The target was the beta-lactamase hydrolase-like protein phosphatase-like domain-containing protein from Alphaproteobacteria, or possibly one domain of it.

Target sequence: MRAPVADPNDIYNWLRLDERTTTSGQPTQAQFDEIAALGVREIINLAPATSEKALKNEAEILAALGLRYTHIPVDFQNPTEEDFDRFRAVFEAAGDSATHVHCIANYRVSAFLYLYRISAGMEEARARADLDKIWTPNPVWAAFIERMRARNSAQ

Starting minibinder sequence: QDYAGLSDDPAEELAIIENEARKHKARPTFRLERNPDGTASIKGVSIDPAFRKKMSREAKEVLEEIKAQ

All structures and binding outcomes described here were computed predictions, not measurements.

The first mutant, K23->A in binder helix 1, scored below the starting design. The lysine had only grazed target N13, yet with alanine the binder could not be placed reliably. So marginal a contact did not explain the loss.

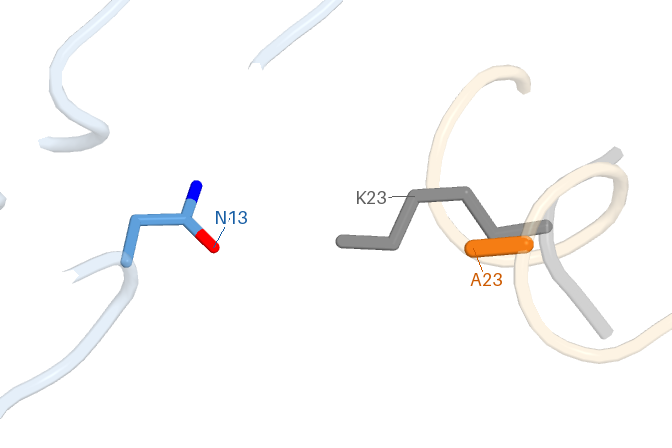
Binder change K23->A near target N13, with the old side chain in gray, the new one in orange and the target in blue. These views use one predicted model apiece and draw its polar contacts as dashes; a bond that most other predictions lack is treated as absent in the text.

Together, E12->D, A15->E and R22->L in helix 1 were strongly disfavored by the calculation. Binder E12 had lain against target F76 and I104 and formed a salt bridge with R108. Binder A15 had rested on target F76 and Y107, and binder R22 had hydrogen-bonded to target T136. No dependable complex emerged, perhaps because aspartate fell short of the arginine or because glutamate brought charge against aromatic rings.

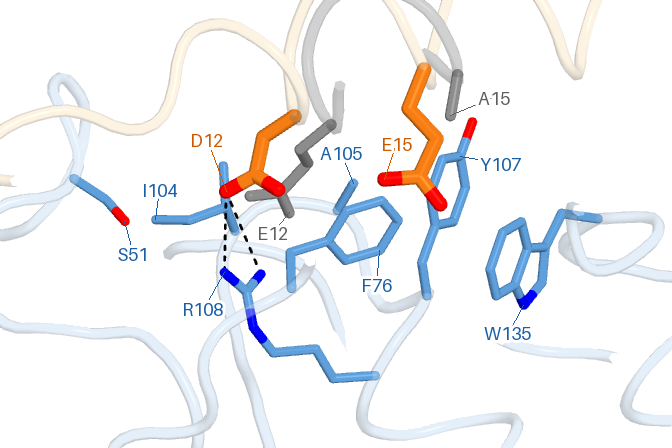
Changes E12->D and A15->E with target F76, I104, Y107 and R108.

The helix 1 mutant with I16->V and E20->I scored below the starting design. Binder I16 had packed against target A105 and Y107, and binder E20 had hydrogen-bonded to target Y12. Valine offers less nonpolar surface and an isoleucine side chain cannot hydrogen-bond, so either change might explain the mutant's uncertain placement.

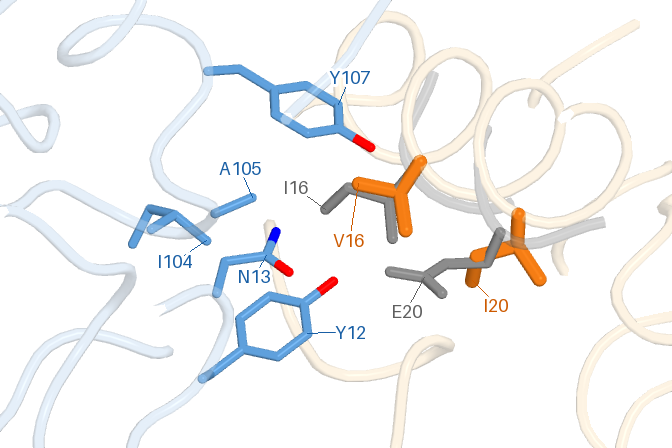
Changes I16->V and E20->I with target Y12, A105 and Y107.

Pairing R27->A in a loop with N35->R in strand 1 was computed to be favorable, and this mutant became the best design so far. Neither position touched the target consistently, before or after, and binder N19 lost its packing against target Y107. The contacts did not account for the gain.

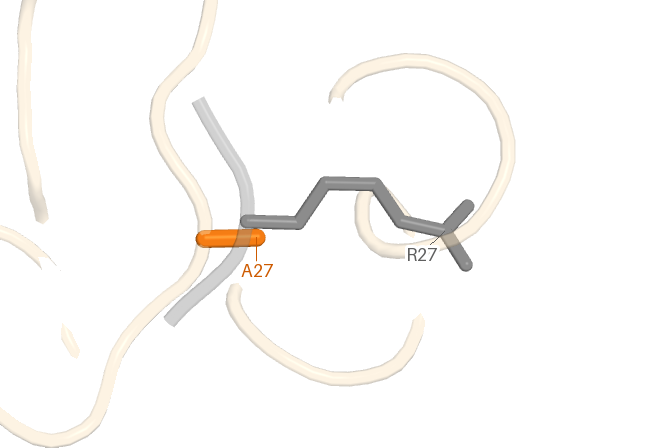
Change R27->A, with no target residue close enough to draw.

With L6->M in the N-terminal loop and E12->Y in helix 1, the mutant scored far below the best design so far. The binder shifted, taking its residue 6 from target Y12 to I104. The new tyrosine lay against target F76, I104, A105 and Y107 and hydrogen-bonded to the A105 backbone, but the salt bridge to R108 was gone. Wider packing may have been a poor substitute for that charge pair.

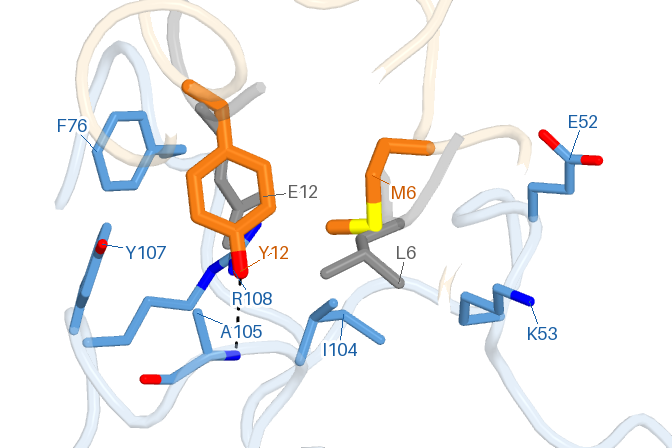
Changes E12->Y and L6->M with target F76, I104, A105, Y107 and R108.

The loop change I47->V was disfavored by the calculation. Neither side chain made lasting contact with the target. Binder K43 came near target K53, a possible source of repulsion, though its link to the change was unclear.

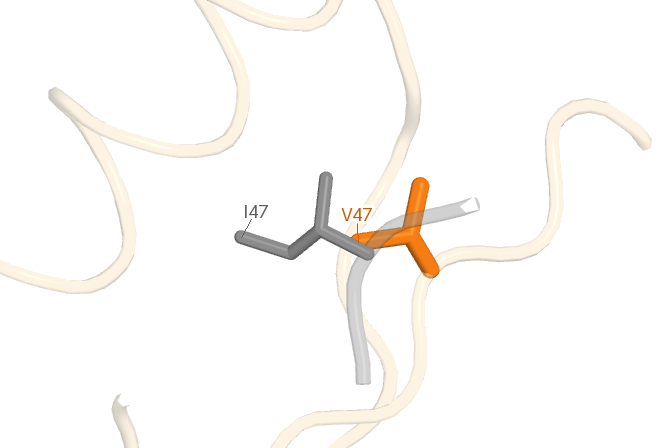
Change I47->V, with no target residue near enough to show.

I16->W in helix 1 was computed to be highly unfavorable. Isoleucine had fitted against target A105 and Y107, whereas tryptophan gave no trustworthy binding mode. The indole was probably too bulky for this site.

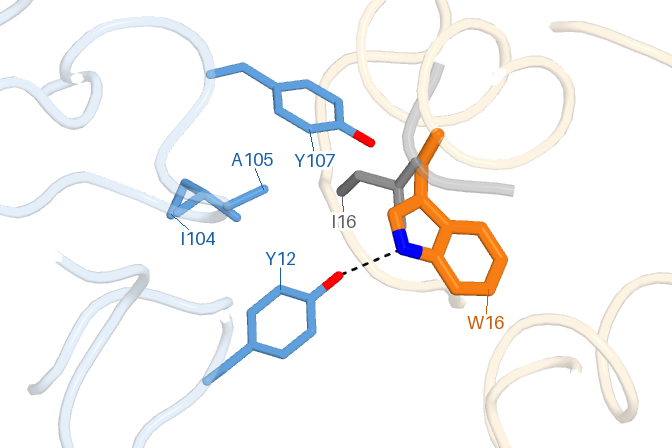
Change I16->W with target Y12, I104, A105 and Y107.

A mutant combining A11->I, N19->G and E20->T in helix 1 scored far below the best design so far. Binder A11 had touched target F76 and Q77, binder N19 had packed against target W135 and hydrogen-bonded to the T136 backbone, and binder E20 had bonded to target Y12. The mutant's position was poorly defined. Lost polar contacts and glycine's tendency to loosen helices were both plausible causes.

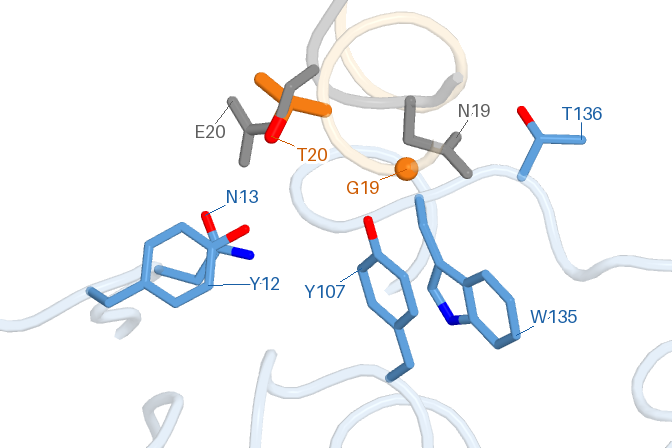
Changes N19->G and E20->T, laid onto the earlier design's pose, with target Y12, W135 and T136.

The calculation strongly disfavored Y3->T in the N-terminal loop. Tyrosine had only brushed target Y12, threonine made no persistent contact, and binder N19 regained its packing against target Y107. These small differences left the large drop unexplained.

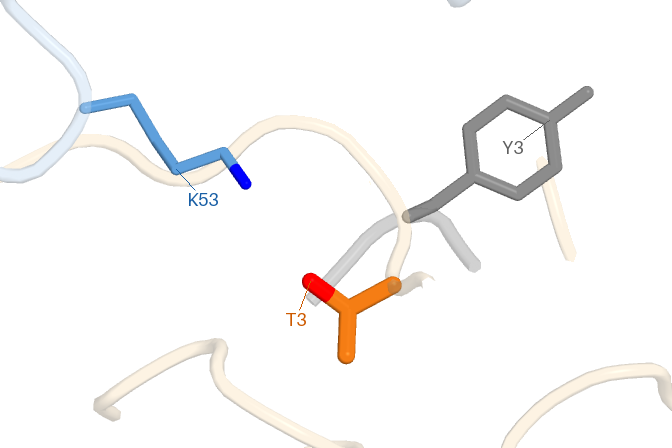
Change Y3->T with target K53, the old binder laid onto the new pose.

A15->I with E20->M, both in helix 1, was computed to be very unfavorable. The model could not settle on a complex. Branched isoleucine may have crowded target F76 and Y107, where alanine had fitted, and methionine was unlikely to replace glutamate's hydrogen bond to target Y12.

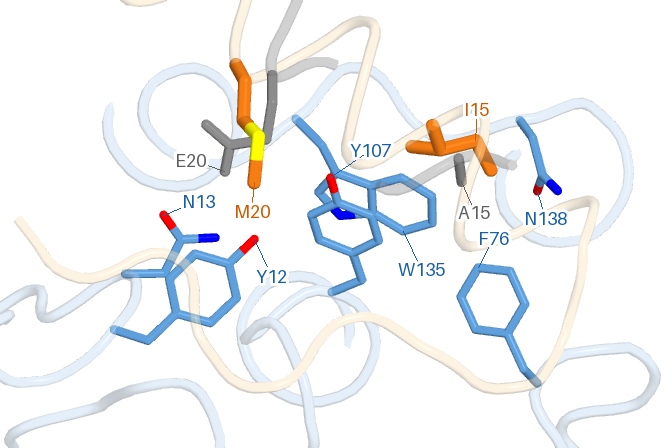
Changes A15->I and E20->M with target Y12, F76 and Y107.

The helix 1 changes E12->M, N19->V and K23->Q together scored far below the best design so far. They removed the charge that paired with target R108, the amide beside target W135 and T136, and a lysine that by then hydrogen-bonded to target N13. No reliable arrangement was predicted, and the three effects could not be separated.

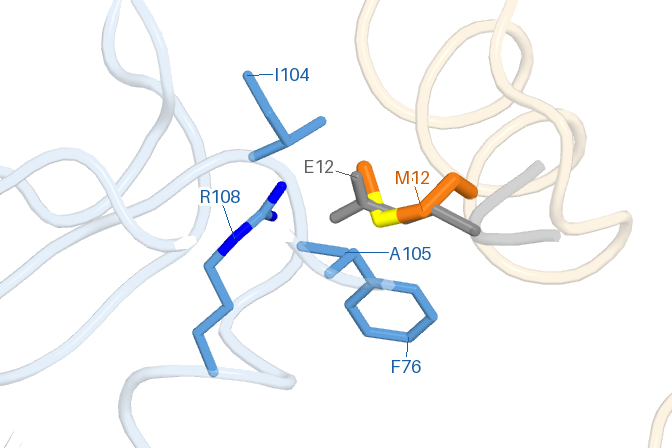
Change E12->M with target F76, I104, A105 and R108.

In the N-terminal loop, Y3->W with L6->E was computed to be unfavorable. The binder moved, leaving its W3 without a stable partner and its residue 6 on target T50 instead of Y12. Binder E58 reached target Y12 and binder E61 paired with target K53. Such gains apparently did not offset the losses, including binder A11's packing against target F76 and binder E20's hydrogen bond to target Y12.

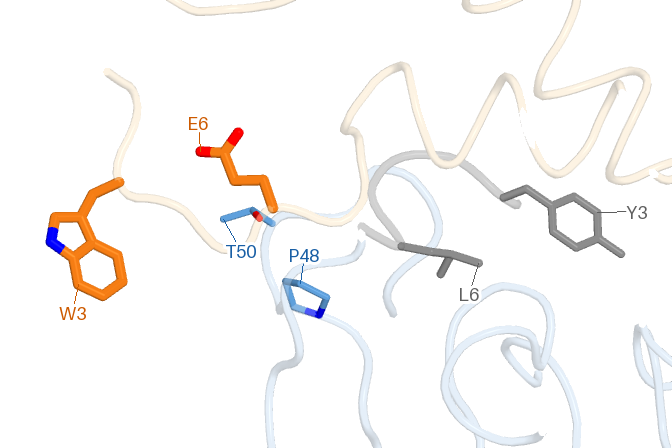
Changes L6->E and Y3->W with target P48 and T50, the old binder laid onto the new pose.

Y3->W alone scored below the best design so far. Like tyrosine, tryptophan only skimmed target Y12, while binder A15 gained contact with target W135. Neither observation explained the decline.

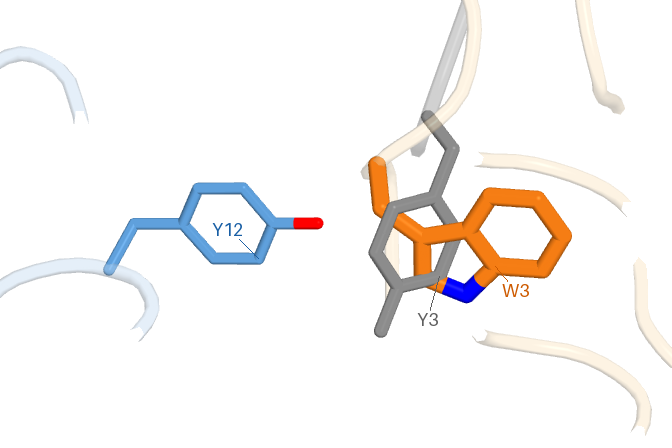
Change Y3->W with target Y12.

K23->R in helix 1 was strongly favored by the calculation and was carried forward. Lysine had hydrogen-bonded to target N13, whereas arginine bonded to the backbone of target D132, K133 and I134. Its guanidinium group can donate to several carbonyls at once, which probably anchored it at the end of this target helix. The binder also shifted. Its L6 left target Y12, and its Y3 and L6 made backbone hydrogen bonds to target Q77. Binder D9 moved from target D75 and Q77 to S51 and E52, while binder D8 formed a salt bridge with target R108 despite approaching the like-charged D75.

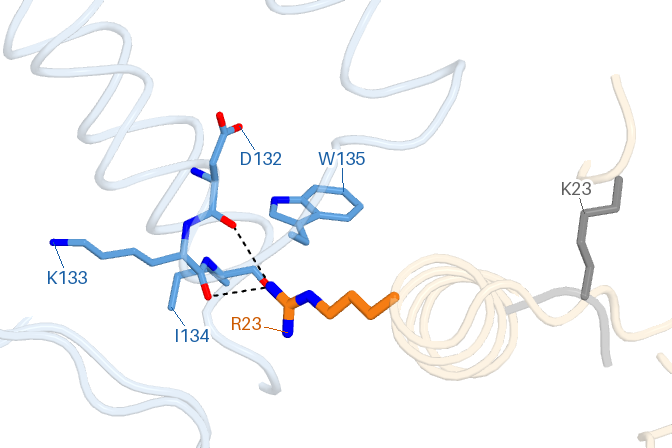
Change K23->R with target D132, K133, I134 and W135, the old binder laid onto the new pose.

The mutant carrying Y3->D in the loop and D8->I and D9->Y in helix 1 scored far below the best design so far. Binder positions 3 and 8 disengaged, giving up bonds to target Q77, F76 and R108. The new tyrosine leaned on target Q77, whereas aspartate had hydrogen-bonded to target S51 and the E52 backbone. Binder L6 and N19 lost hydrogen bonds too, suggesting that a wider polar network had been disturbed.

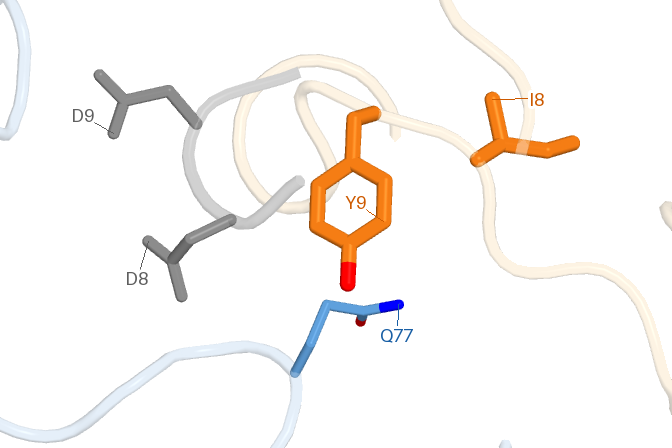
Changes D8->I and D9->Y with target Q77, the old binder laid onto the new pose.

Combining Q1->W at the N terminus, N19->L in helix 1 and E58->Y in helix 3 was computed to be highly unfavorable. Binder Q1 had lacked a regular partner and binder E58 had rested on target Y12. Binder N19 had hydrogen-bonded to target Y107 and the I134 and T136 backbone. A leucine side chain cannot make those bonds, one likely reason the mutant could not be positioned with confidence.

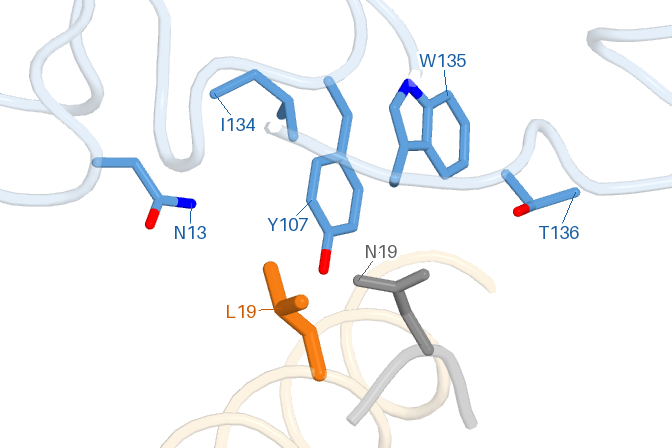
Change N19->L with target Y107, I134, W135 and T136.

A mutant with I47->V in a loop, R52->E in helix 2 and E65->K in helix 3 scored above the best design so far, and all three changes were kept. Binder E65 had paired with target K53 but sat near the like-charged target E52. Lysine instead packed against that glutamate and formed a salt bridge with it, while binder E61 took over target K53. Binder D8 lost its packing against target F76, and binder positions 47 and 52 still had no consistent contact. Better charge matching was the likeliest source of the gain, especially as I47->V alone had been disfavored, but E65->K was not tested separately.

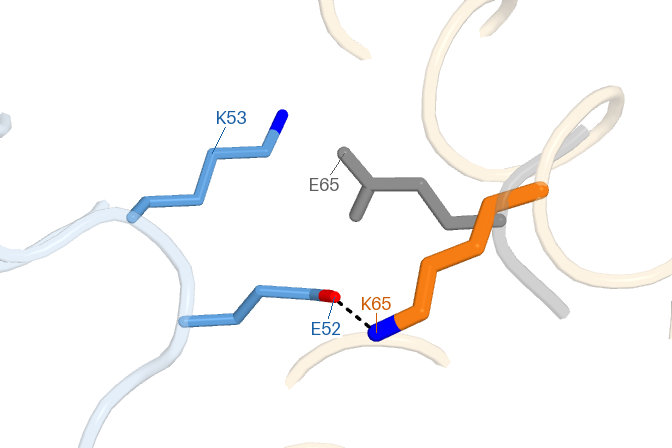
Change E65->K with target E52 and K53.

The calculation strongly disfavored A15->L in helix 1. Leucine kept alanine's partners, target F76 and Y107, reached W135 and N138, and added a backbone hydrogen bond to Y107. Binder D8 also gained contacts. However, binder Y3 lost target Q77 and N138, and binder N19 lost its bond to target I134. The larger side chain may have displaced more useful interactions than it added.

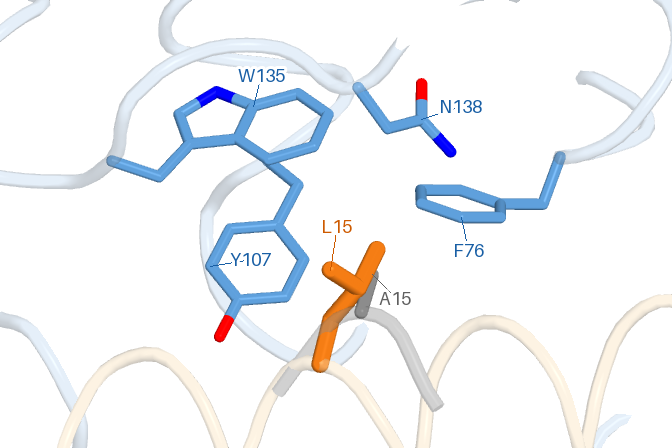
Change A15->L with target F76, Y107, W135 and N138.

E13->Q and R23->K in helix 1, with K65->E in helix 3, scored far below the best design so far. Glutamine removed a like charge near target E52, but binder K23 merely grazed target N13 where arginine had held the K133 and I134 backbone, and binder residue 65 lost its salt bridge. The binder shifted, and its loop lost the hydrogen bonds to target Q77. The two reversions probably outweighed any relief of repulsion.

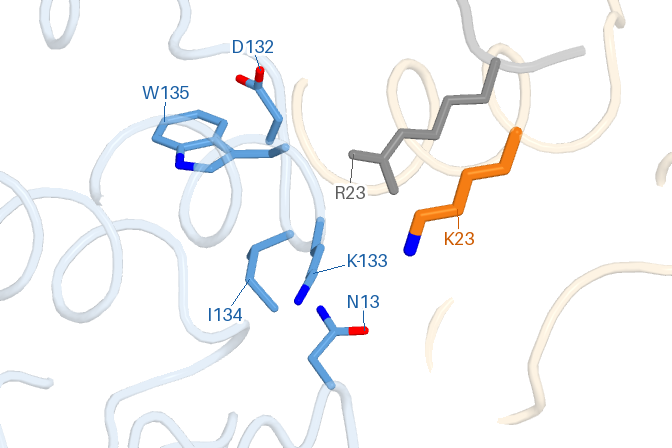
Change R23->K with target N13, D132, K133 and I134.

The best design overall carried K23->R, R27->A, N35->R, I47->V, R52->E and E65->K. It scored far above the starting design, and its interface was predicted with confidence.

Final sequence: QDYAGLSDDPAEELAIIENEARRHKAAPTFRLERRPDGTASIKGVSVDPAFEKKMSREAKEVLEKIKAQ

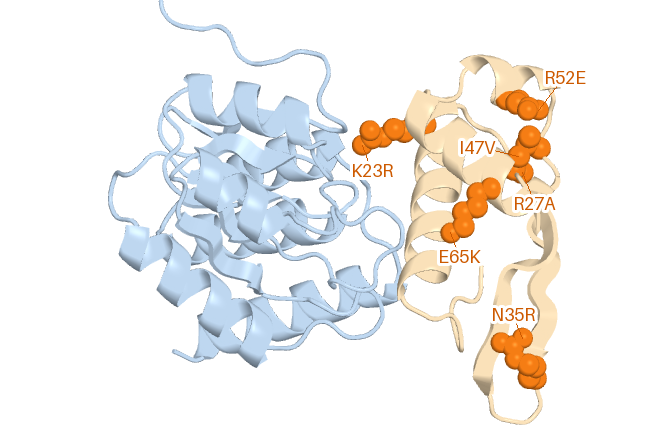
The final complex, with the target in pale blue, the binder in pale orange and side chains that differ from the start as orange spheres.

The predictions favored an interface carried by binder helix 1, with compact nonpolar residues between polar anchors. In the middle, a small A15 and a medium-sized I16 suited target F76, A105 and Y107. At one end, the acidic binder residues D8 and E12 paired with target R108, and binder D9 hydrogen-bonded to target S51. At the other, binder N19 and R23 bonded to the target backbone around I134, with arginine over lysine the clearest single gain. Support came from binder Y3 and L6 at target Q77, and from binder E61 and K65 opposite target K53 and E52, respectively.

The calculation disfavored larger side chains at binder positions 15 and 16, alanine at 23, and threonine or tryptophan at 3. Replacing binder D8, D9, E12, N19 or E20 also appeared best avoided, although these were changed only in combinations. Extra packing was not favored when it came at the cost of the polar anchors.